A methionine on one helix of the target, a DUF479 domain-containing protein from Bacteroidota, lies against two lysines of a 73-residue minibinder. It belongs to a largely helical site where leucines, alanines and prolines offer a nonpolar surface, interspersed with glutamates and other polar groups. All structures and binding changes described here are computed predictions, not experimental observations.

The target sequence is: MEGPRQVEAVLGNLALGMNFLGHLYVSGEDPMVIVGNFMADGVKGRDLSGWSPKLQQGIRMHRHIDSFTDTHPLTLLGRERLRAHCGKYAGVALDLFYDHVIASQWSMLRAEPLQLFAQRMYTLLSAHSDIMPERAQHMLPYMVEHDWLNTYATIPGMGRALAGLARRSGAGDRLAGSETVLKEHLEAYTAECLAFLPLLETHLANADDPR

The starting binder is: MSSEERKEWMKRAVKELAKKANEEDIKKLQKFMDIAKEYPGIAGIFLLGFIFLLLRKYGINYEEFKEILKEYR

Here is the predicted structure of the unmutated complex.
């Protein structure tokens, strides 16, 4: 009876990695660092010695992103608006809201069109699927088929992602429908996310360049 | 950094951005600054983030900007 448990594990990884666009955006241009960041949710433990140096760098970057994001004043401000609707799931919802802002405000972030960036990411990640943890291997085809990186740019697309996550996580109405909070406070979330990203990127650069 | 030093940095950054940034991005910056004013305890963090975002987008790199970032470690 492998299917239901493996499907649940893939959906669990999907839920934890619903901030895919944000992580890919800040990963830089090194292909193996990008792959390491993408697959990091499926990599457990502090001992990374079994992975190549660039994959280790990507995994550590992913973990630094999560740590910096969880306590930052800008993200806490956005999370507070979600507390009434989402309770303990407010952080999960915020991660998805940030992907919406990144996708919808992409021209503020990069000269390359989002559609071209997404295709480059799908091509790169698919080429390295066989070295990824099982969780990432199983999730990646769905991400590519449904074009998740572009789909997050619309509030209806975000609503579908939140509904799916609600079913898998057991969050119910604490995630399903929470895109109404995004819609109601869209300018605030946009401002918070766009201010947060360059501070995150600076933090990551400092972490990779110890004094 | 003193409030006066931060204001002078901001004025110089906006002046350089006005030379390169398109009208839409300047309007967005102004709107985001208005939003940041509603949160005076963290308005400086908003402003720093917005200015850095646009300076990187338009390829403007100032050594003093890097020094200001070190103060927010």
């Amino acid at each position: 009876m492998e299917g239901p448990r493996q499907v649940e594990a893939v959906l669990g990884n999907l839920a934890l990695g619903m901030n895919f666009l944000g992580h890919l955006y800040v990963s830089g241009e090194d292909p193996m660092v990008i792959v390491g960041n993408f697959m990091a949710d499926g990599v457990k433990g502090r001992d990374l010695s079994g992975w190549s140096p660039k994959l280790q760098q990507g995994i550590r970057m992913h973990r630094h992103i999560d740590s910096f994001t969880d306590t930052h004043p800008l993200t806490l401000l956005g999370r507070e608006r979600l507390r009434a609707h989402c309770g303990k799931y407010a952080g999960v919802a915020l991660d998805l809201f940030y992907d919406h802002v990144i996708a919808s405000q992409w021209s503020m972030l990069r000269a390359e069109p989002l559609q071209l960036f997404a295709q480059r990411m799908y091509t790169l990640l698919s080429a390295h699927s066989d070295i990824m943890p099982e969780r990432a291997q199983h999730m990646l085809p769905y991400m590519v088929e449904h074009d998740w990186l572009n789909t997050y740019a619309t509030i209806p697309g975000m609503g579908r992602a939140l509904a799916g996550l609600a079913r898998r996580s057991g969050a119910g109405d604490r995630l399903a429908g929470s895109e109404t909070v995004l819609k109601e406070h869209l300018e605030a979330y946009t401002a918070e996310c766009l201010a947060f990203l360059p501070l995150l990127e600076t933090h990551l650069a400092n972490a990779d360049d110890p004094r | 950094m003193s409030s006066e030093e931060r204001k002078e940095w901001m004025k110089r950054a906006v002046k350089e951005l006005a030379k390169k940034a398109n009208e839409e991005d300047i309007k967005k910056l102004q709107k985001f600054m208005d939003i940041a004013k509603e949160y005076p305890g963290i308005a400086g963090i908003f402003l720093l983030g917005f200015i850095f975002l646009l300076l990187r987008k338009y390829g403007i790199n100032y050594e003093e900007f890097k020094e200001i970032l070190k103060e927010y470690r």

That methionine is the target's M108. The binder's second helix runs past it and the target's E187 and A191, the following loop meets L77, and the third and fourth helices reach L194, P198 and T202. Each variant changes the binder and is compared with the running best, initially the starting design.

The first variant combines K to R at position 31, F to T at 32 and K to N at 57, and its predicted affinity is greatly diminished. Beforehand, the binder's K31 forms a salt bridge with the target's E187, F32 covers T190, A191 and L194, and K57 lies against M108. No reliable pose emerges for the variant. Arginine preserves the charge, so the shorter, polar replacements at 32 and 57 are plausible causes, although none is tested alone.

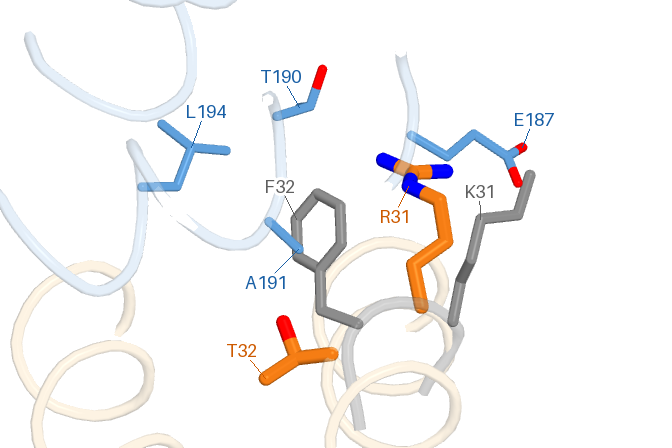
The changes at binder positions 31 and 32, laid onto the earlier pose near the target's E187, T190, A191 and L194, with old side chains gray, new ones orange and target residues blue. The close-ups each come from a single predicted structure, whose polar contacts are dashed; some don't hold up in repeat predictions, and the text doesn't count them.

Changing I to F at position 42, F to I at 46 and R to V at 73 boosts predicted affinity. In the binder's loop, F42 meets the target's P73 and L77, as isoleucine did. In the third helix, I46 keeps A191 but gives up the ring's reach to L74, L77 and E192, while the binder's Y39 gains a hydrogen bond to E192. At the binder's terminus, valine settles against the target's L199, T202 and H203, where arginine had no stable partner. This added packing may explain the gain, though the credit is shared. All three changes are carried forward.

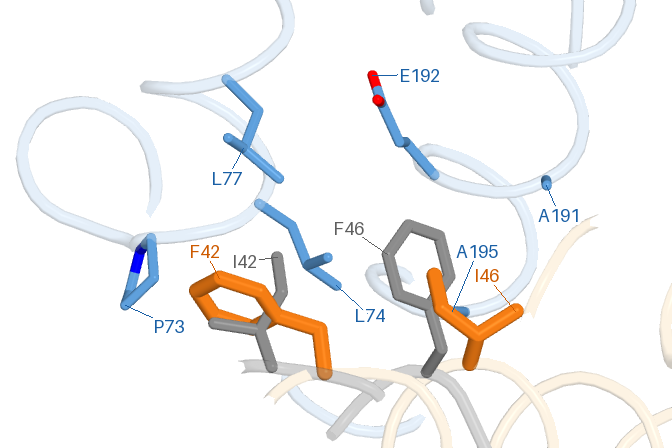
F to I at binder position 46 and I to F at 42, near the target's P73, L74, L77 and A191.

With L to A at position 53 and L to F at 54, predicted affinity falls steeply. Both leucines lie in the third helix, L53 against the target's L109, L194 and P198, and L54 against M108. The variant cannot be placed with confidence. Alanine could leave a cavity within this nonpolar cluster, and phenylalanine could crowd the methionine.

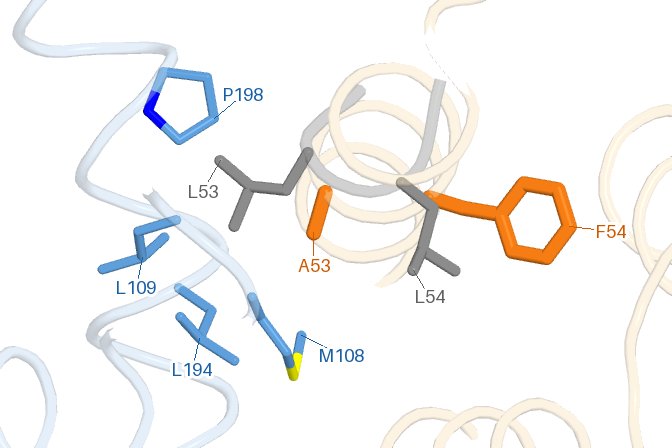
L to A at binder position 53 and L to F at 54, with the target's M108, L109, L194 and P198.

The joint effect of G to S at position 49 and R to I at 56 is a much lower predicted affinity. The binder's G49 grazes the target's L194, A195 and P198, where even a small side chain might be an obstruction. Further along that helix, R56 makes a hydrogen bond to the target's Y25 and a salt bridge with E201, neither of which an isoleucine side chain can supply. Without a dependable pose, both explanations remain inferences.

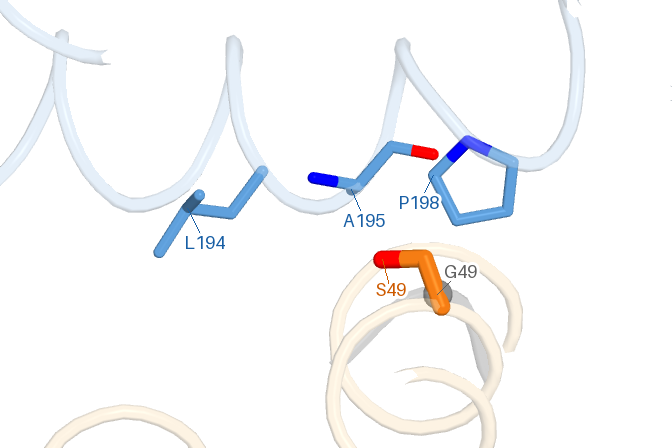
G to S at binder position 49, laid onto the earlier pose beside the target's L194, A195 and P198.

Replacing D with H at position 25 and K with P at 57 leaves a far weaker binder in the model. The original residues only brush the target's M108, with K57 also near S107. The variant adopts a different pose, in which H25 skims E187 and P57 has no lasting partner. Such light contacts hardly explain the loss, but proline lacks a backbone NH and may distort the end of the third helix.

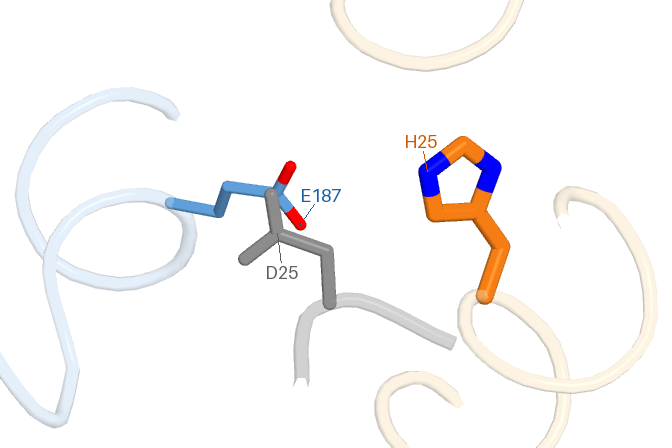
D to H at binder position 25 near the target's E187, with the old binder laid onto the new pose.

If the binder changes K to R at position 28, I to A at 46 and R to L at 56, the complex is expected to form much less readily. In the running best, K28 of the second helix lightly touches the target's Q105 and M108, I46 rests on A191, and R56 engages Y25 and E201. No trustworthy pose is found. The loss of bulk at 46 and of the polar interactions at 56 could each contribute.

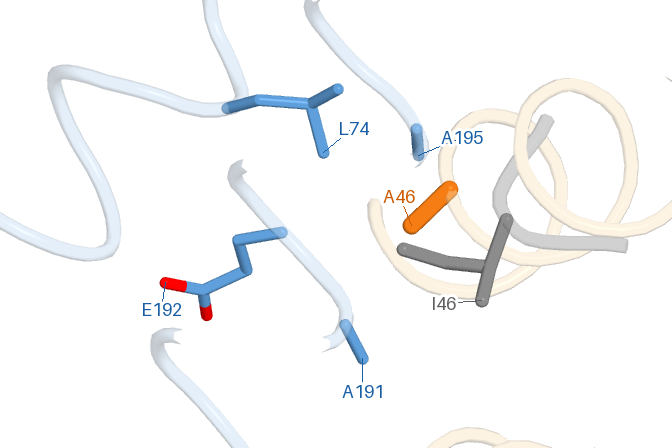
I to A at binder position 46, with the target's L74, A191, E192 and A195.

For K to M at position 31 with F to V at 32, predicted affinity is improved. Methionine trades the salt bridge with the target's E187 for packing against E187 and T190, while valine retains only A191 from the ring's partners. Nearby, the binder's I35 gains A188 and A191 and K28 gains M108, although Y39 loses E192 and I46 loses A191. The smaller valine may let the second helix sit closer, and an exposed salt bridge can be worth little because it competes with water. Valine resembles the earlier threonine in shape, so polarity or the accompanying changes may account for that variant's loss. Both changes join the running best.

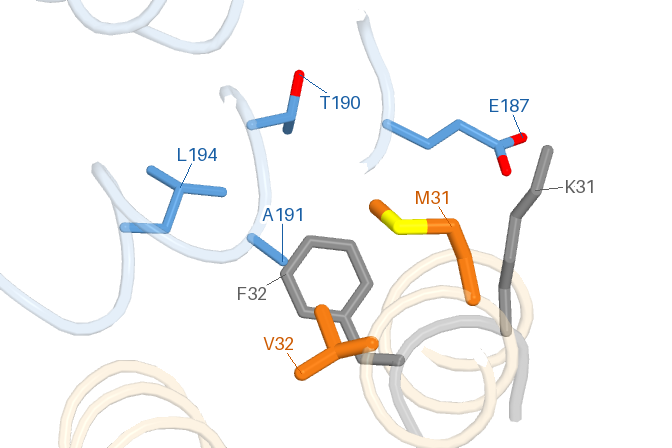
F to V at binder position 32 and K to M at 31, facing the target's E187, T190, A191 and L194.

Changing D to R at position 34 and L to M at 69 largely spares predicted affinity. In the second helix, arginine forms a salt bridge with the target's E187, where aspartate had no regular contact. In the fourth, methionine keeps L199 and exchanges T202 for P198. Neither the new ion pair nor the shifted packing brings an evident net benefit, and the running best stands.

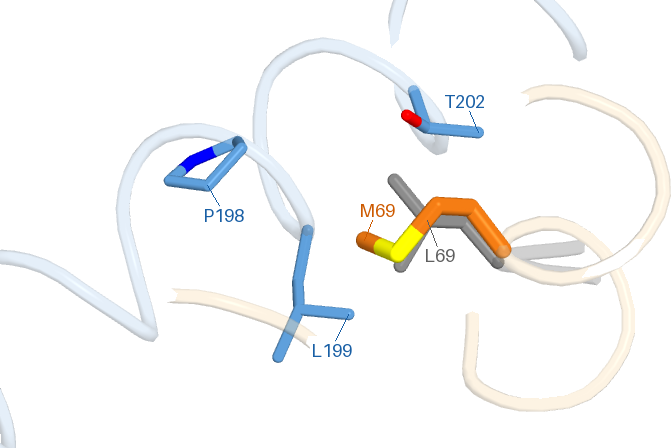
L to M at binder position 69, beside the target's P198, L199 and T202.

When F to A at position 52 accompanies L to M at 69, predicted affinity holds roughly steady. The binder's F52, in the third helix, lies on the target's P198, which alanine scarcely reaches. M69 again shifts from T202 toward P198. Either the ring contributes little or the methionine compensates for it, and the pair is not retained.

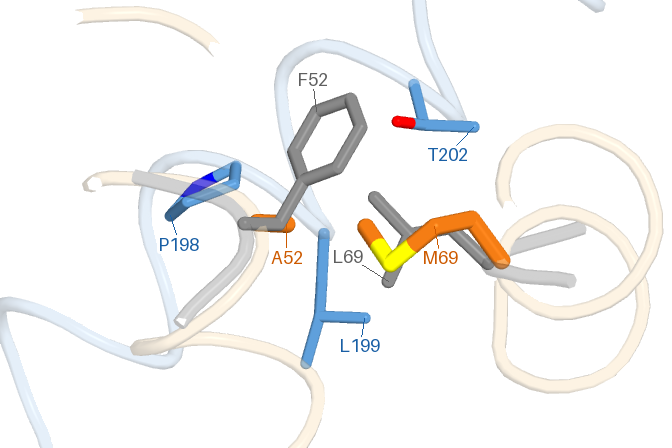
L to M at binder position 69 and F to A at 52, around the target's P198, L199 and T202.

The effect of R to S at position 56, K to I at 57 and Y to F at 72 is to lower predicted affinity sharply. The binder's R56 had held the target's Y25 and E201, while K57 lay on M108 and hydrogen bonded to the backbone of S107. The binder's Y72, in the fourth helix, only grazed the target's H72 and L199. No convincing pose results. Serine is probably too short, and isoleucine has no side-chain donor, so the third helix may lose its polar anchors.

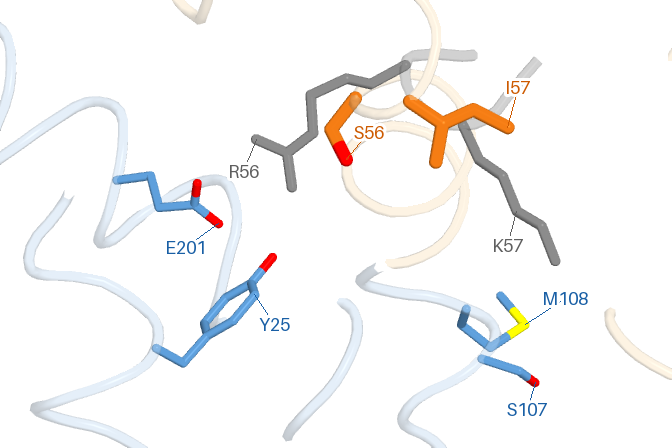
R to S at binder position 56 and K to I at 57, laid onto the earlier pose with the target's Y25, S107, M108 and E201.

Exchanging I for V at position 35 and L for M at 69 leaves a binder of about equal predicted strength. Valine, one carbon shorter, still reaches the target's E187, A188 and A191, suggesting that either branched residue suffices. M69 packs against P198 and L199 as before, and the binder's F42 picks up L74. The running best is unchanged.

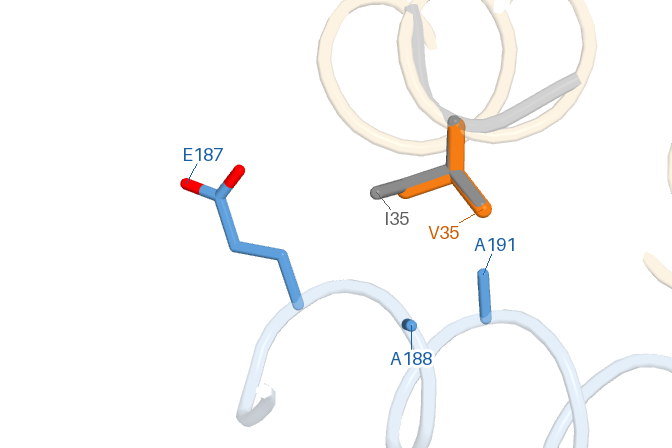
I to V at binder position 35, against the target's E187, A188 and A191.

If I becomes V at position 46 and F becomes M at 52, the complex is predicted to form far less readily. The binder's I46 rests on the target's L74 in the running best, whereas valine only skims L74, A191 and A195. M52 keeps P198. Y39 regains its hydrogen bond to E192, but the binder's M31 loses T190, F42 loses L77 and I45 loses L74. Since alanine is tolerated at 52, albeit alongside M69, underfilling at 46 is the likelier cause, consistent with the earlier alanine there.

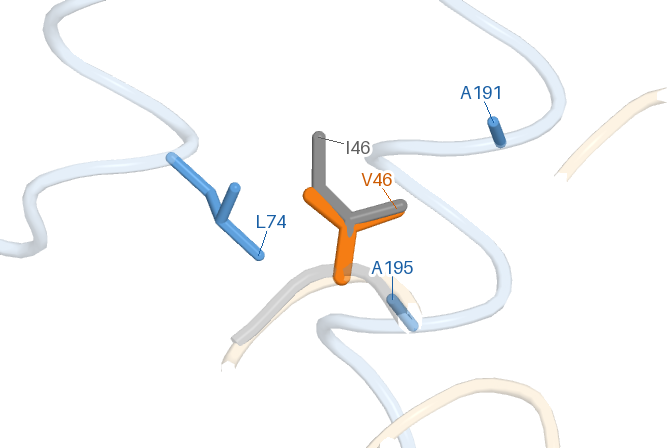
I to V at binder position 46, near the target's L74, A191 and A195.

With I to V at position 35, F to L at 42 and L to M at 69, predicted affinity is essentially retained. V35 and M69 repeat their earlier contacts. Leucine in the loop preserves the target's P73 and L77 and adds L74, while the binder's I45 loses L199. This patch apparently does not require an aromatic ring, but the variant does not displace the running best.

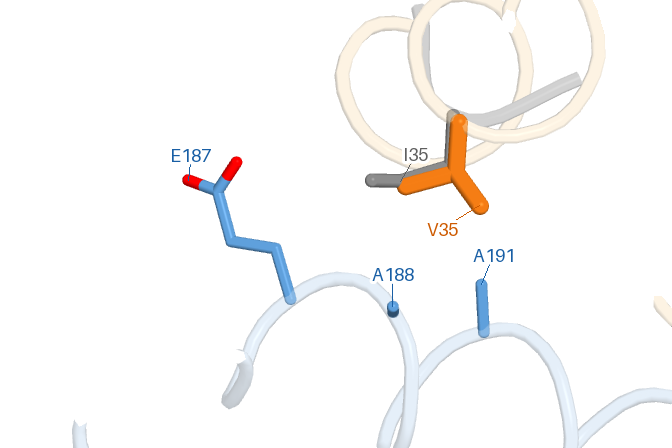
I to V at binder position 35, with the target's E187, A188 and A191.

The combination of K to M at position 28, I to V at 35 and A to G at 43 has little effect on predicted affinity. Methionine gives up lysine's hydrogen bond and packing with the target's Q105, keeps M108 and adds T190, so new packing may offset the polar loss. V35 keeps its partners, and position 43, early in the third helix, has no persistent target contact with either residue. None of these changes is carried forward.

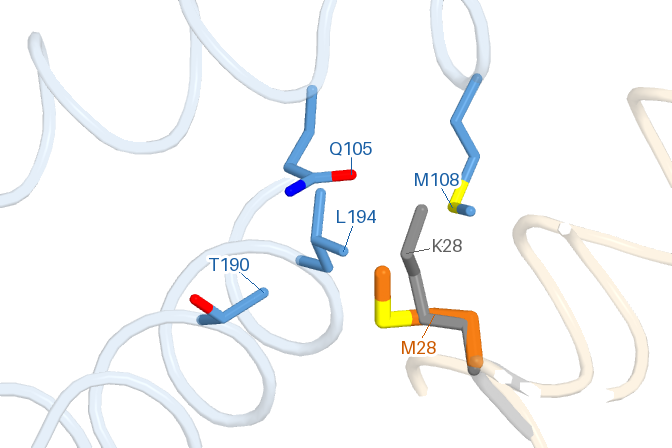
K to M at binder position 28, among the target's Q105, M108, T190 and L194.

Through M to K at position 31, F to I at 42 and V to R at 73, predicted affinity falls markedly. All three restore starting residues. K31 recovers the salt bridge with the target's E187 but loses T190, and I42 keeps L77 but loses the target's P73. The binder's R73 leaves L199, T202 and H203 and merely brushes the target's F68 and H72, while I45 loses L199. The recovered ion pair seems unable to pay for this widespread loss of packing.

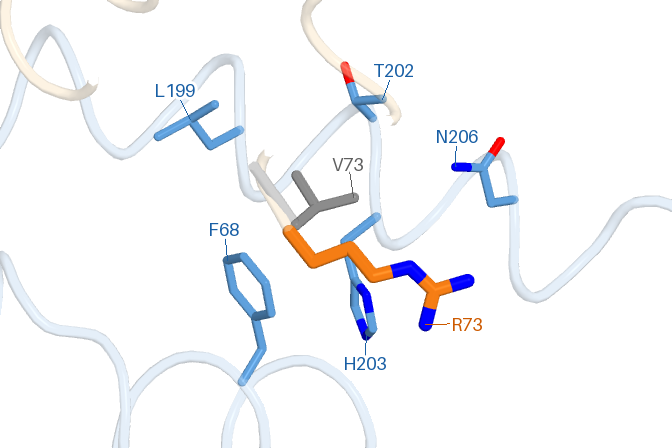
V to R at binder position 73, with the target's F68, L199, T202, H203 and N206.

Together, D to R at position 34 and F to L at 42 keep predicted affinity nearly unchanged. R34 again pairs with the target's E187, and L42 covers its P73, L74 and L77, while the binder's K57 loses its packing on M108. These small exchanges appear to balance, and the running best remains.

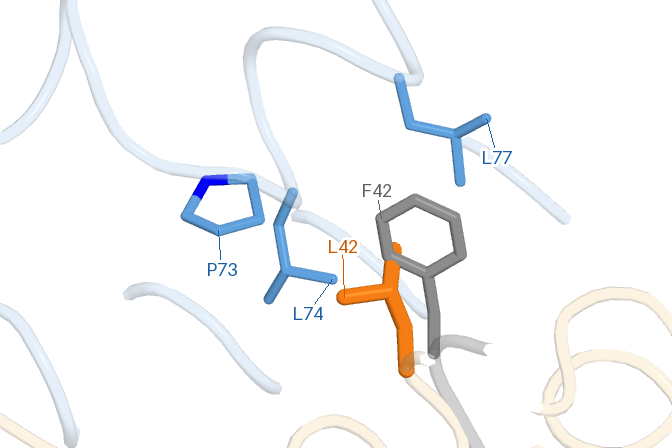
F to L at binder position 42, against the target's P73, L74 and L77.

The overall best design is the seventh variant, carrying M31, V32, F42, I46 and V73. Its modelled interface is confident, and it is predicted to bind far better than the starting design.

Its sequence is: MSSEERKEWMKRAVKELAKKANEEDIKKLQMVMDIAKEYPGFAGIILLGFIFLLLRKYGINYEEFKEILKEYV

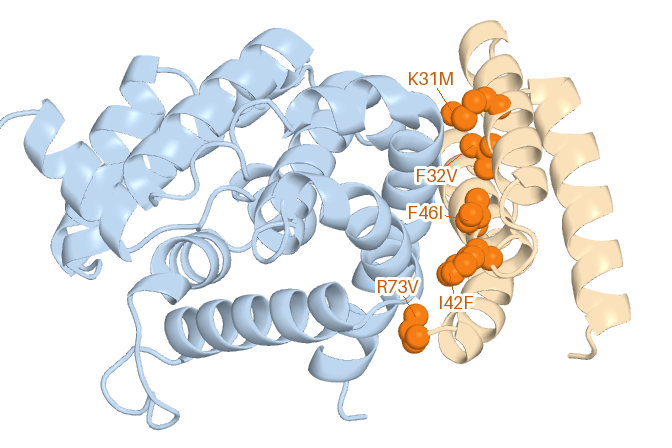
The final complex, with the target pale blue, the binder pale orange and side chains that differ from the start shown as orange spheres.

For this target, the predictions favor well-fitted nonpolar side chains supported by a few polar anchors, although changes made in groups leave individual contributions uncertain. Facing the target's E187 to A191, they favor methionine at binder position 31 with valine at 32, and isoleucine or valine at 35. The target's P73, L74 and L77 suit phenylalanine or leucine at 42 and isoleucine at 46. Terminal valine and either leucine or methionine at 69 suit the surface around L199, while the binder's F50, L53 and L54 cover the region of M108, L109 and L194. The favored designs also keep the binder's Y39 against the target's R81, R56 against Y25 and E201, and K57 against S107 and M108. Positions 28, 34 and 52 allow some latitude, and an added salt bridge to E187 shows no predicted advantage. The predictions argue against shrinking 46 or 53, enlarging G49 or L54, replacing R56 or K57, and returning to a charged side chain at the terminus.